Mutating a minibinder against peptidyl-prolyl cis-trans isomerase 11

Target, peptidyl-prolyl cis-trans isomerase 11: MTEYDKFAEQLRHPDNPIVFLEVTAGGAPIGTIVIELFADVTPRTAENFRQFCTGEYKKDGVPNGYKNCTFHRVIKDFMIQGGDFCNGDGTGLMSIYGSKFRDENFELKHIGPGMLSMANAGSDTNGCQFFITCAKTDFLDNKHVVFGRVLDGMLTVRKIENVPTGANNKPKLPIVVVQCGQL

Starting design, a 70-residue helical minibinder: SNSFSSEDKLEGFFEFLEEKDLFDEVLDADDPEKAIKFFIRIFLKKIYGSDDVDEDEVDSLADLVMKYLQ

A model of the two together, with the target as the first chain:
């Protein structure tokens, strides 16, 4: 039985990718977040995230992706945000399609905690940054593309959510994706 | 005591939004009142130290915020 098979019956669609993020806080392991990517609804958005998890995307022969990126913006009771492997501060923009790409659709909504959604700087500005909801955030519907959900490791998400933060909602200790990939 | 005037709560909420850099999330929302109520609940939990939020207080403060932003 593969790791993929452990989650297969939970998937909204049997061929959806499953990815993982292993996370440390201040160097201490805090767990692994396991995510279904909704390739059945948002295939372009899902593929962008998947390739940054696997490290398959290369720019000028150099792998680019989420390994060693941080969760740089955390707001308790709202969401945790990460994926800026370019600049680490929320200003980075890169996708497997070039710089930015269009909002694929808004079919899926922010229905509760554990939804995976694209961070952006307005319409059609998706890149590498993403957030995971810590509550129902339906005021974000139709502004942010929902493309996945947490299958396992919501406790890890809650640990990140509760880290003390300083200026600009930045965690006071580094929250690092030390390993990531596809199941 | 956790007794706050309506003016104190309004000022405190705007300070909370500024501190958390959340004004854009409110102003850009398709339904700004829904966004405002969402963040008011977080604010009230913080100032009262309790997860039990009085929804009448949420509605009252949201009405004040909406009037100010017009």

The site on the target combined strand residues Arg73, Ile75, Phe78 and Asn169, a helical stretch from Asp138 to Leu140, and loop residues including Asp77, Ala135, Thr137 and Lys143. In the starting design, Leu22 of binder helix 2 lay against target Ile75 and Phe78, while helix 3 presented Lys34, Ala35, Phe38, Phe39 and Ile42 to the surface around target Phe78 and Phe139. All structures and binding changes described here came from computation, and none was measured experimentally.

Trial 1 introduced F4M, and predicted affinity rose. The position lay in a loop near the binder's N-terminus, where neither phenylalanine nor methionine made lasting contact with the target, so the contacts did not explain the gain. Met4 was carried forward.

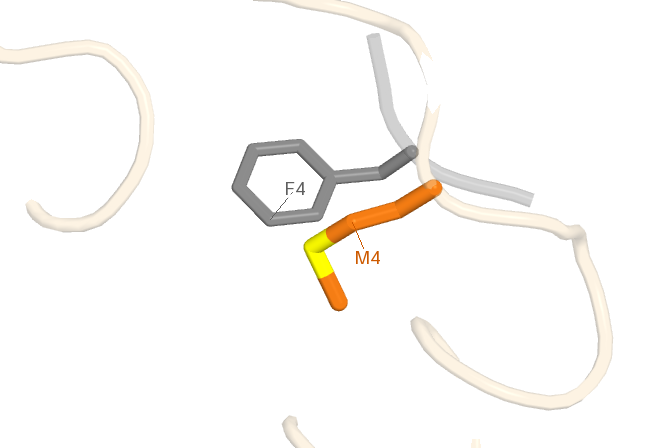
F4M, with no target residue near enough to draw; close-ups show the old side chain in gray, the new one in orange and target residues in blue. Here and below, any dashes link polar atoms that lie close in one sampled model; the text counts only contacts that most of the models share.

Trial 2 added K20S/D30S and gave higher predicted affinity than the best design so far. In helix 1, Lys20 had made a backbone hydrogen bond to target Asn169. Ser20 also bonded to Asn169, and its backbone and that of binder Asp21 now bonded to target Arg73. At loop position 30, a salt bridge with target Lys143 gave way to hydrogen bonds with the backbone of target Phe139. Small polar side chains may have let the two chains approach more closely, though neither serine could be credited separately. Both were kept.

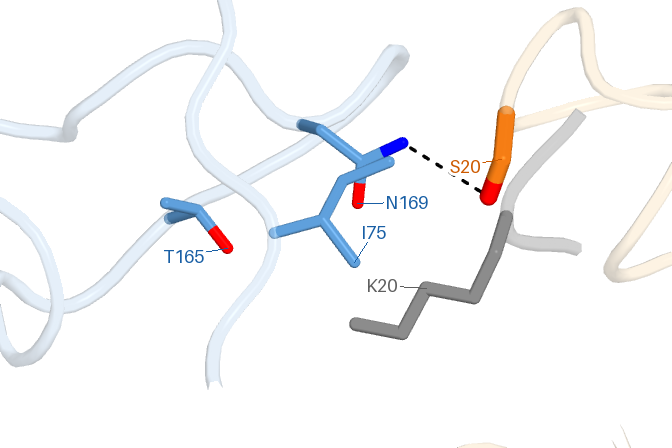
K20S beside target Ile75, Thr165 and Asn169.

With E19D/F38W in trial 3, predicted affinity fell sharply. Position 19 in helix 1 stayed at the fringe of target Asn168 and Asn169. Trp38 reached the same target residues as Phe38 (Phe78, Ala135, Thr137 and Phe139) and added a hydrogen bond to the backbone of Lys136. These contacts did not account for the loss. The larger ring may have fitted poorly, but the two mutations were not separated.

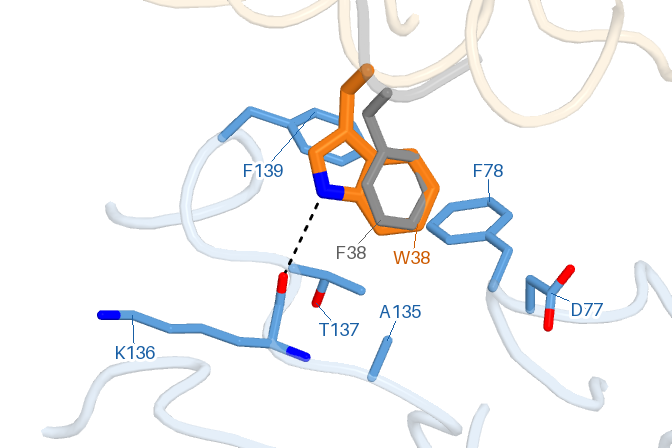
F38W among target Asp77, Phe78, Ala135, Lys136, Thr137 and Phe139.

Trial 4 tested F38V alone, and predicted affinity was much lower. Valine retained contact with target Phe139 but no longer reached Phe78, Ala135 or Thr137. A short, branched side chain apparently could not span this patch as the phenyl ring had, even though it was hydrophobic.

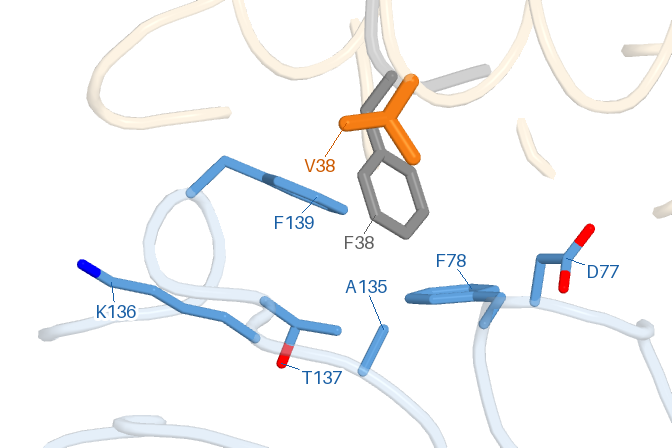
F38V with target Asp77, Phe78, Ala135, Lys136, Thr137 and Phe139.

S30Y/K46L, in trial 5, left predicted affinity about the same. Tyr30 lost the serine's hydrogen bonds to target Phe139 and only grazed Asp138, Phe139 and Asp141. Position 46 in helix 3 had no persistent target contact as lysine or leucine. The Ser30 bonds therefore seemed dispensable, unless the leucine offset their loss. The pair was not kept.

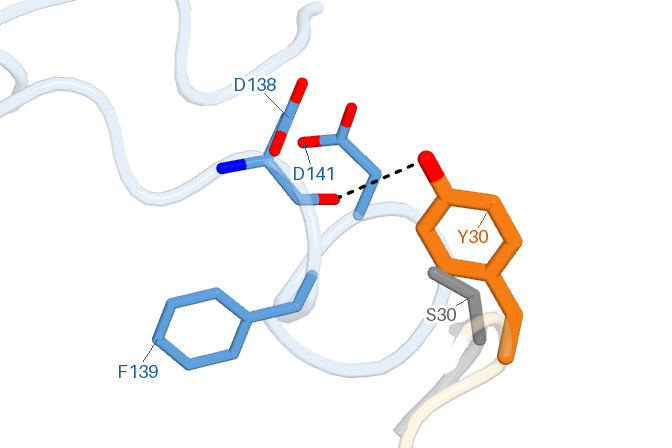
S30Y near target Asp138, Phe139 and Asp141.

In trial 6, E19R/D31I lowered predicted affinity. Arg19 remained at the margin of target Asn168 and Asn169, and loop residue Ile31 brushed target Phe139 as lightly as the aspartate had. The pair removed two negative charges and added a positive one, which might have mattered, but the contacts offered no clear cause.

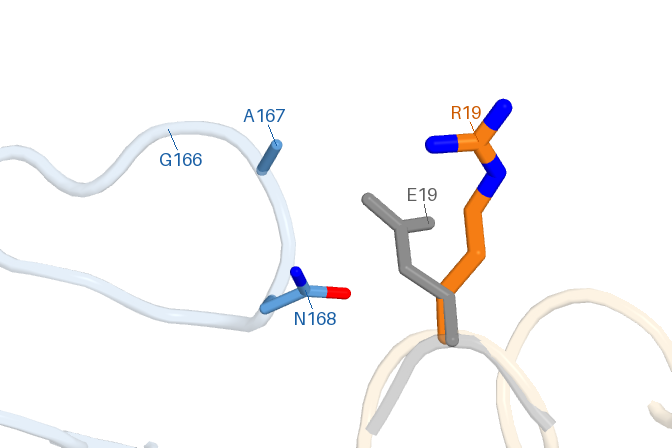
E19R beside target Gly166, Ala167 and Asn168.

Trial 7 combined A35V/F38Q, and predicted affinity dropped steeply. Ala35 had rested against target Phe139, and Phe38 had bridged Phe78 and Phe139. The mutant could not be placed reliably on the target, so its contacts were unknown. A polar amide in place of the ring plausibly suited this hydrophobic patch badly, and valine may also have crowded position 35.

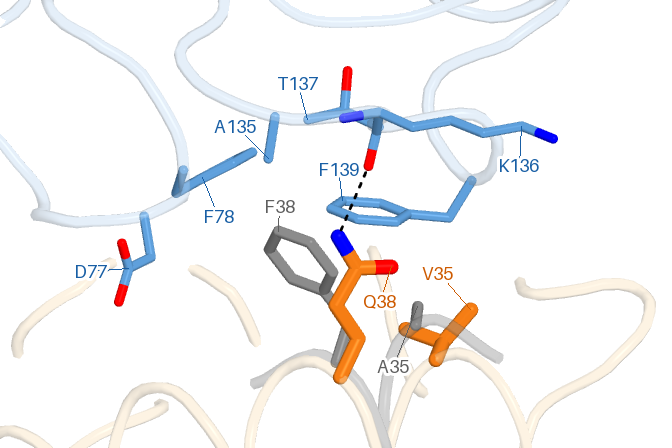
F38Q and A35V with target Asp77, Phe78, Ala135, Lys136, Thr137 and Phe139.

Predicted affinity was essentially unchanged by S50T in trial 8. This binder loop position made no sustained contact with the target before or after, so the extra methyl group presumably had nothing to engage. Ser50 stayed.

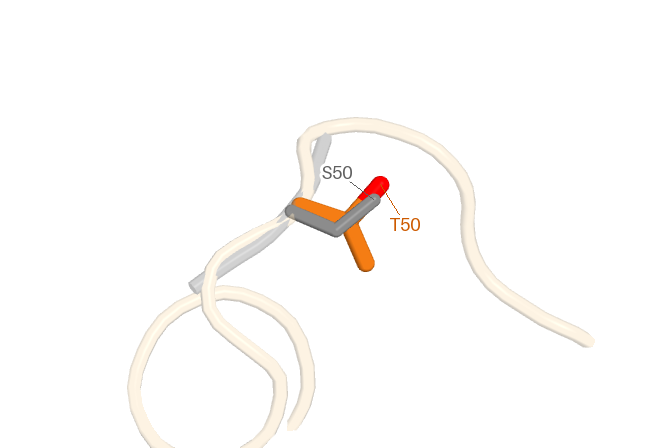
S50T, with no target residue within drawing distance.

Trial 9, F39L/K45N, gave lower predicted affinity. In helix 3, Phe39 had lain against both target Phe78 and Phe139, whereas leucine only skimmed Phe139. Lys45 had formed a salt bridge with target Asp77, which the shorter, neutral asparagine could not replace. Other contacts shifted too: binder Leu22 left target Ile75 and Phe38 left Thr137, while Glu25 reached Leu140 and Ile42 reached Phe78. Either the lost aromatic packing or the lost charge pair could have been responsible.

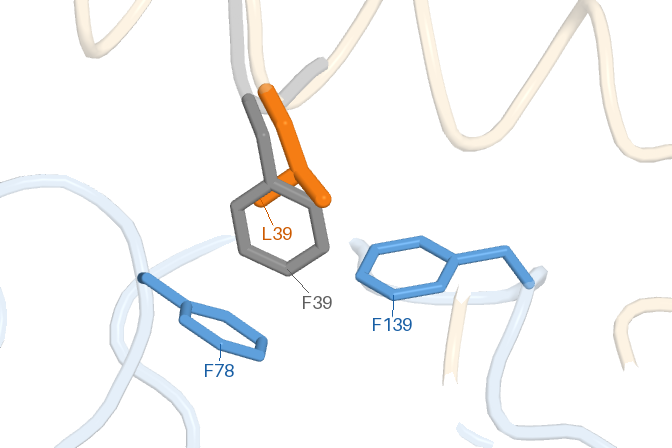
F39L beside target Phe78 and Phe139.

Trial 10 made the single mutation E19Q, with no appreciable change in predicted affinity. Like the glutamate, glutamine had only glancing contact with target Asn168 and Asn169. A negative charge thus appeared unnecessary here, and Glu19 was retained.

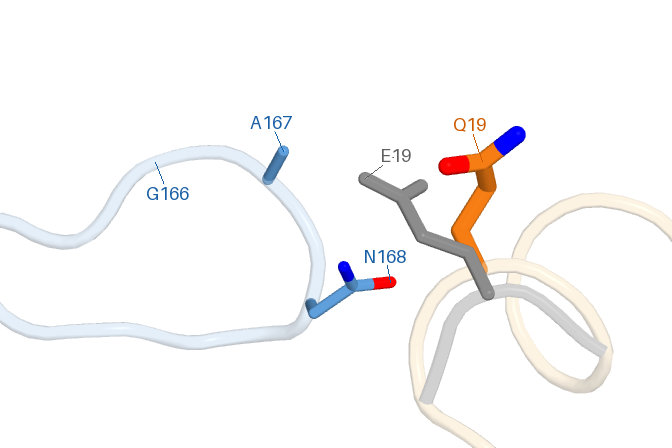
E19Q next to target Gly166, Ala167 and Asn168.

A35M/I42Y followed in trial 11, and predicted affinity was far lower. Met35 extended from target Phe139 to Leu140, but Tyr42 gave up the isoleucine's contacts with target Ile75 and Asp77 and scarcely reached Lys76. Binder Phe38 lost target Thr137, Phe39 lost Phe139, and the salt bridge from Lys45 to Asp77 disappeared. Two larger side chains on one face may have displaced helix 3, and new contacts from binder Glu25, Asp31 and Lys34 did not compensate.

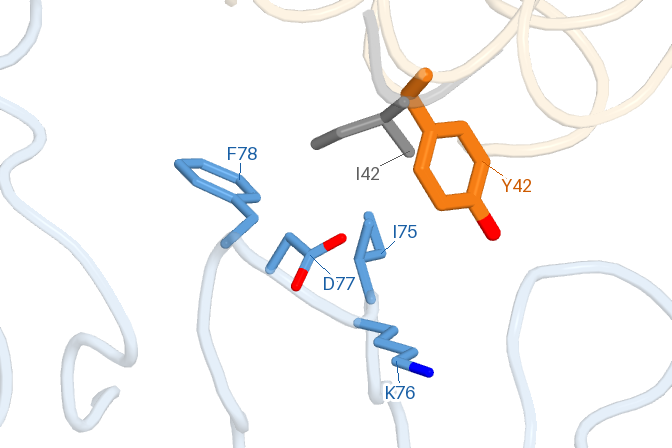
I42Y with target Ile75, Lys76, Asp77 and Phe78.

Trial 12 tried E19M, and predicted affinity held roughly level. Methionine also stayed on the outskirts of target Asn168 and Asn169, and it was not adopted. With glutamate, glutamine and methionine behaving alike, position 19 looked tolerant. That cast some suspicion on F38W and D31I in the earlier pairs, although Asp19 and Arg19 were never tested alone.

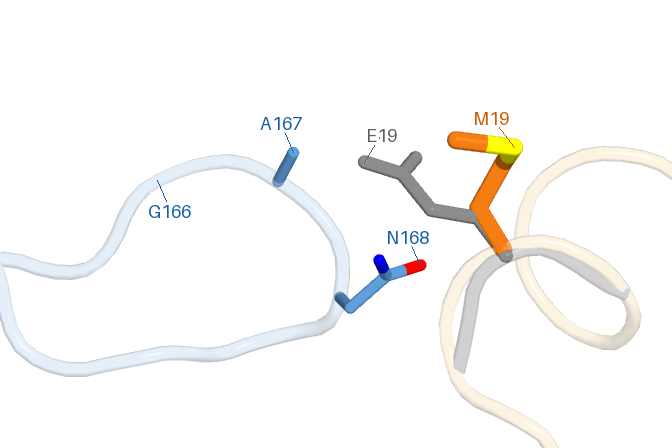
E19M alongside target Gly166, Ala167 and Asn168.

F38S, in trial 13, produced a large fall in predicted affinity. Like valine, serine kept only the contact with target Phe139. Binder Ile42 gained target Phe78, and binder Asp51 came near the similarly charged target Asp77. With two isolated substitutions giving this result, and the tryptophan and glutamine designs also faring poorly, position 38 appeared to need the particular size and shape of phenylalanine.

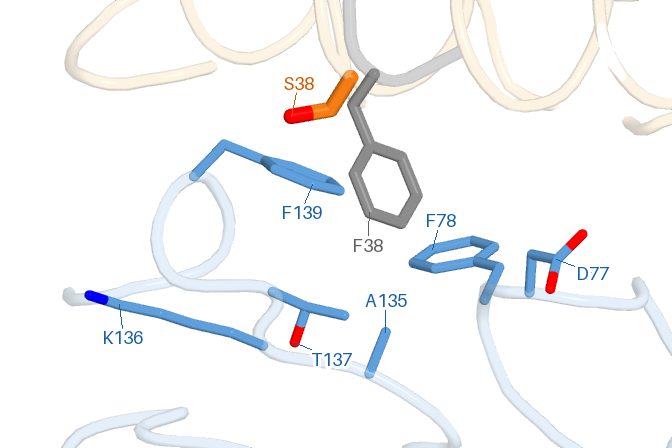
F38S among target Asp77, Phe78, Ala135, Lys136, Thr137 and Phe139.

Trial 14 introduced F23M/K46R, and predicted affinity rose. Position 23 in helix 2 had no stable target contact in either form. Arg46 formed a hydrogen bond to target Asn169, which neither lysine nor leucine had made, probably helped by the reach and multiple donors of its guanidinium group. This was the visible gain, but an indirect effect of Met23 could not be excluded. Both mutations joined the best design so far.

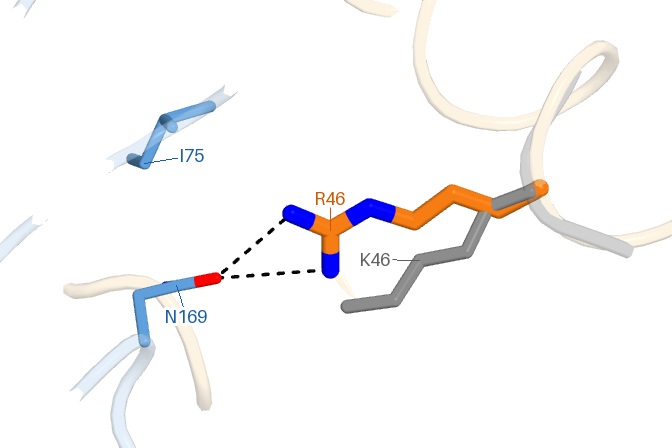
K46R near target Ile75 and Asn169.

In trial 15, L22D/A29F sent predicted affinity sharply lower. Asp22 traded the leucine's hydrophobic contacts with target Ile75 and Phe78 for a salt bridge with Arg73. Loop residue 29, formerly just at the edge of target Phe139, lay against Phe139 and Leu140 as phenylalanine. Binder Glu19 engaged target Asn168, but Asp21 lost its bond to Arg73 and Phe38 lost Thr137. Putting a carboxylate against a nonpolar surface was a likely cost, though the bulk of Phe29 may have contributed.

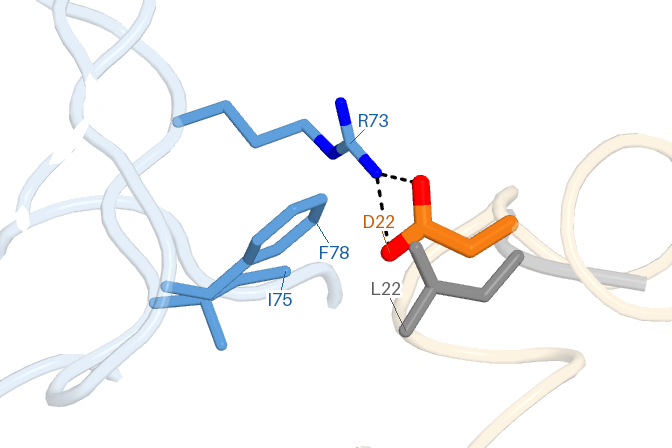
L22D with target Arg73, Ile75 and Phe78.

Predicted affinity also fell steeply with F39Y/I42M in trial 16. Tyr39 kept the ring's contacts with target Phe78 and Phe139, while Met42 moved from Ile75 and Asp77 to Phe78. Binder Lys34 gained contact with target Phe139, and Arg46 lost its bond to Asn169. The added hydroxyl may have been hard to accommodate, or the flexible methionine may have seated helix 3 less well than isoleucine.

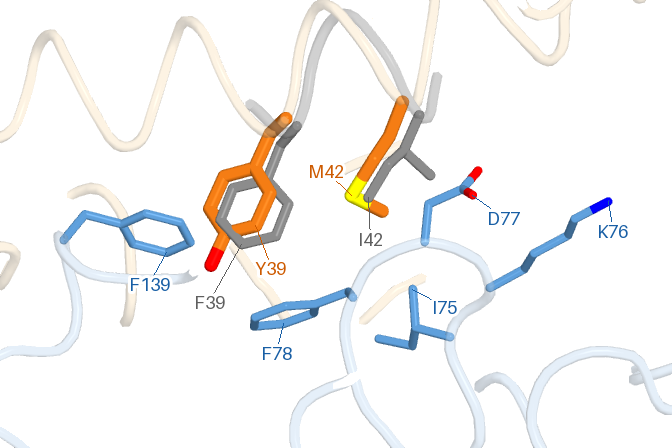
I42M and F39Y with target Ile75, Lys76, Asp77, Phe78 and Phe139.

Trial 17, L64E, made little difference to predicted affinity. This helix 4 position stayed clear of the target with either side chain, which probably explained why a new charge was tolerated. Leu64 was left in place.

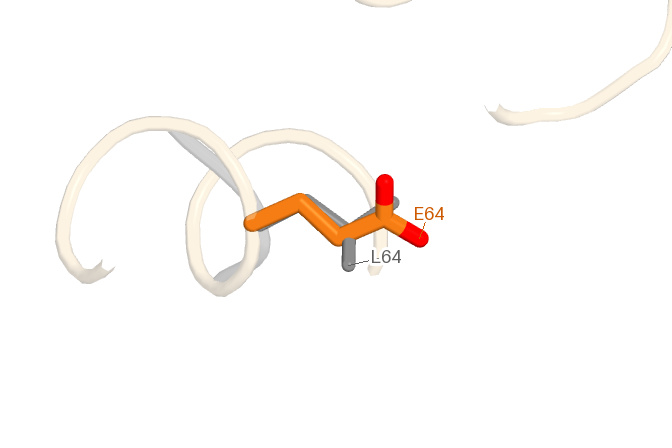
L64E, with no target residue close enough to show.

Trial 18 tested S20H/D28A, and predicted affinity was lower. His20 preserved the hydrogen bonds to target Arg73 and Asn169 and also pressed against Asn169. Ala28 in helix 2 kept its backbone bond to target Lys143. However, binder Arg46 lost Asn169 and Ile42 lost Ile75, while Glu25 and Lys34 gained Leu140 and Phe139, respectively. Histidine may have crowded the space around Asn169, or removing a negative charge near Lys143 may have been costly.

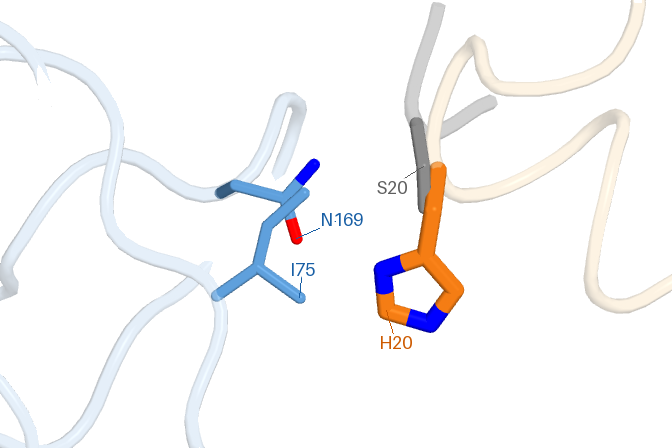
S20H beside target Ile75 and Asn169.

The best design overall came from trial 14 and carried F4M/K20S/F23M/D30S/K46R. Its predicted affinity was far higher than that of the starting design, and its interface was modelled with confidence.

Final design: SNSMSSEDKLEGFFEFLEESDLMDEVLDASDPEKAIKFFIRIFLKRIYGSDDVDEDEVDSLADLVMKYLQ

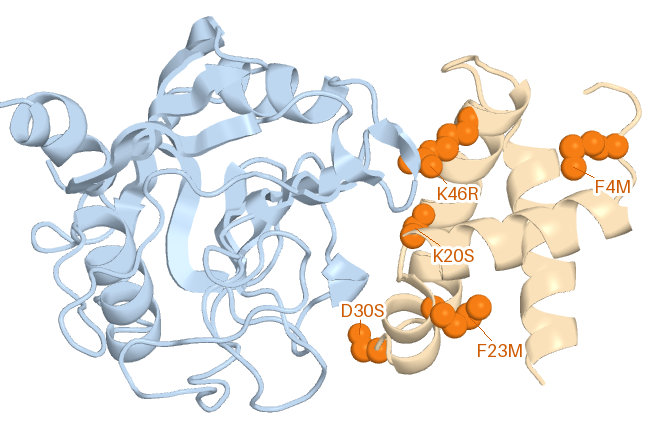
The final complex, with the target in pale blue, the binder in pale orange and side chains that differ from the start as orange spheres.

For this target, the predictions favored a closely fitted hydrophobic centre. The clearest requirement was binder Phe38, spanning target Phe78, Ala135, Thr137 and Phe139. Paired mutations also supported keeping Phe39 against target Phe78 and Phe139, a small Ala35 against Phe139, and aliphatic Leu22 and Ile42 against Ile75.

Around that centre, the predictions favored polar partners: a small Ser20 and a long Arg46 for target Asn169, the backbone of binder residues 20 and 21 for Arg73, and Lys45 for Asp77. The final model also paired binder Lys34 with target Asp138 and Glu25 with His144, though neither position was varied. Met4 helped for reasons the contacts did not show, and positions 19, 50 and 64 tolerated the single mutations tried.

The predictions argued against shrinking Phe38 and, less directly, against enlarging residues 35, 38, 39 or 42 or placing a charge at position 22. Extra hydrogen bonds or salt bridges did not rescue predicted affinity in designs that altered this centre.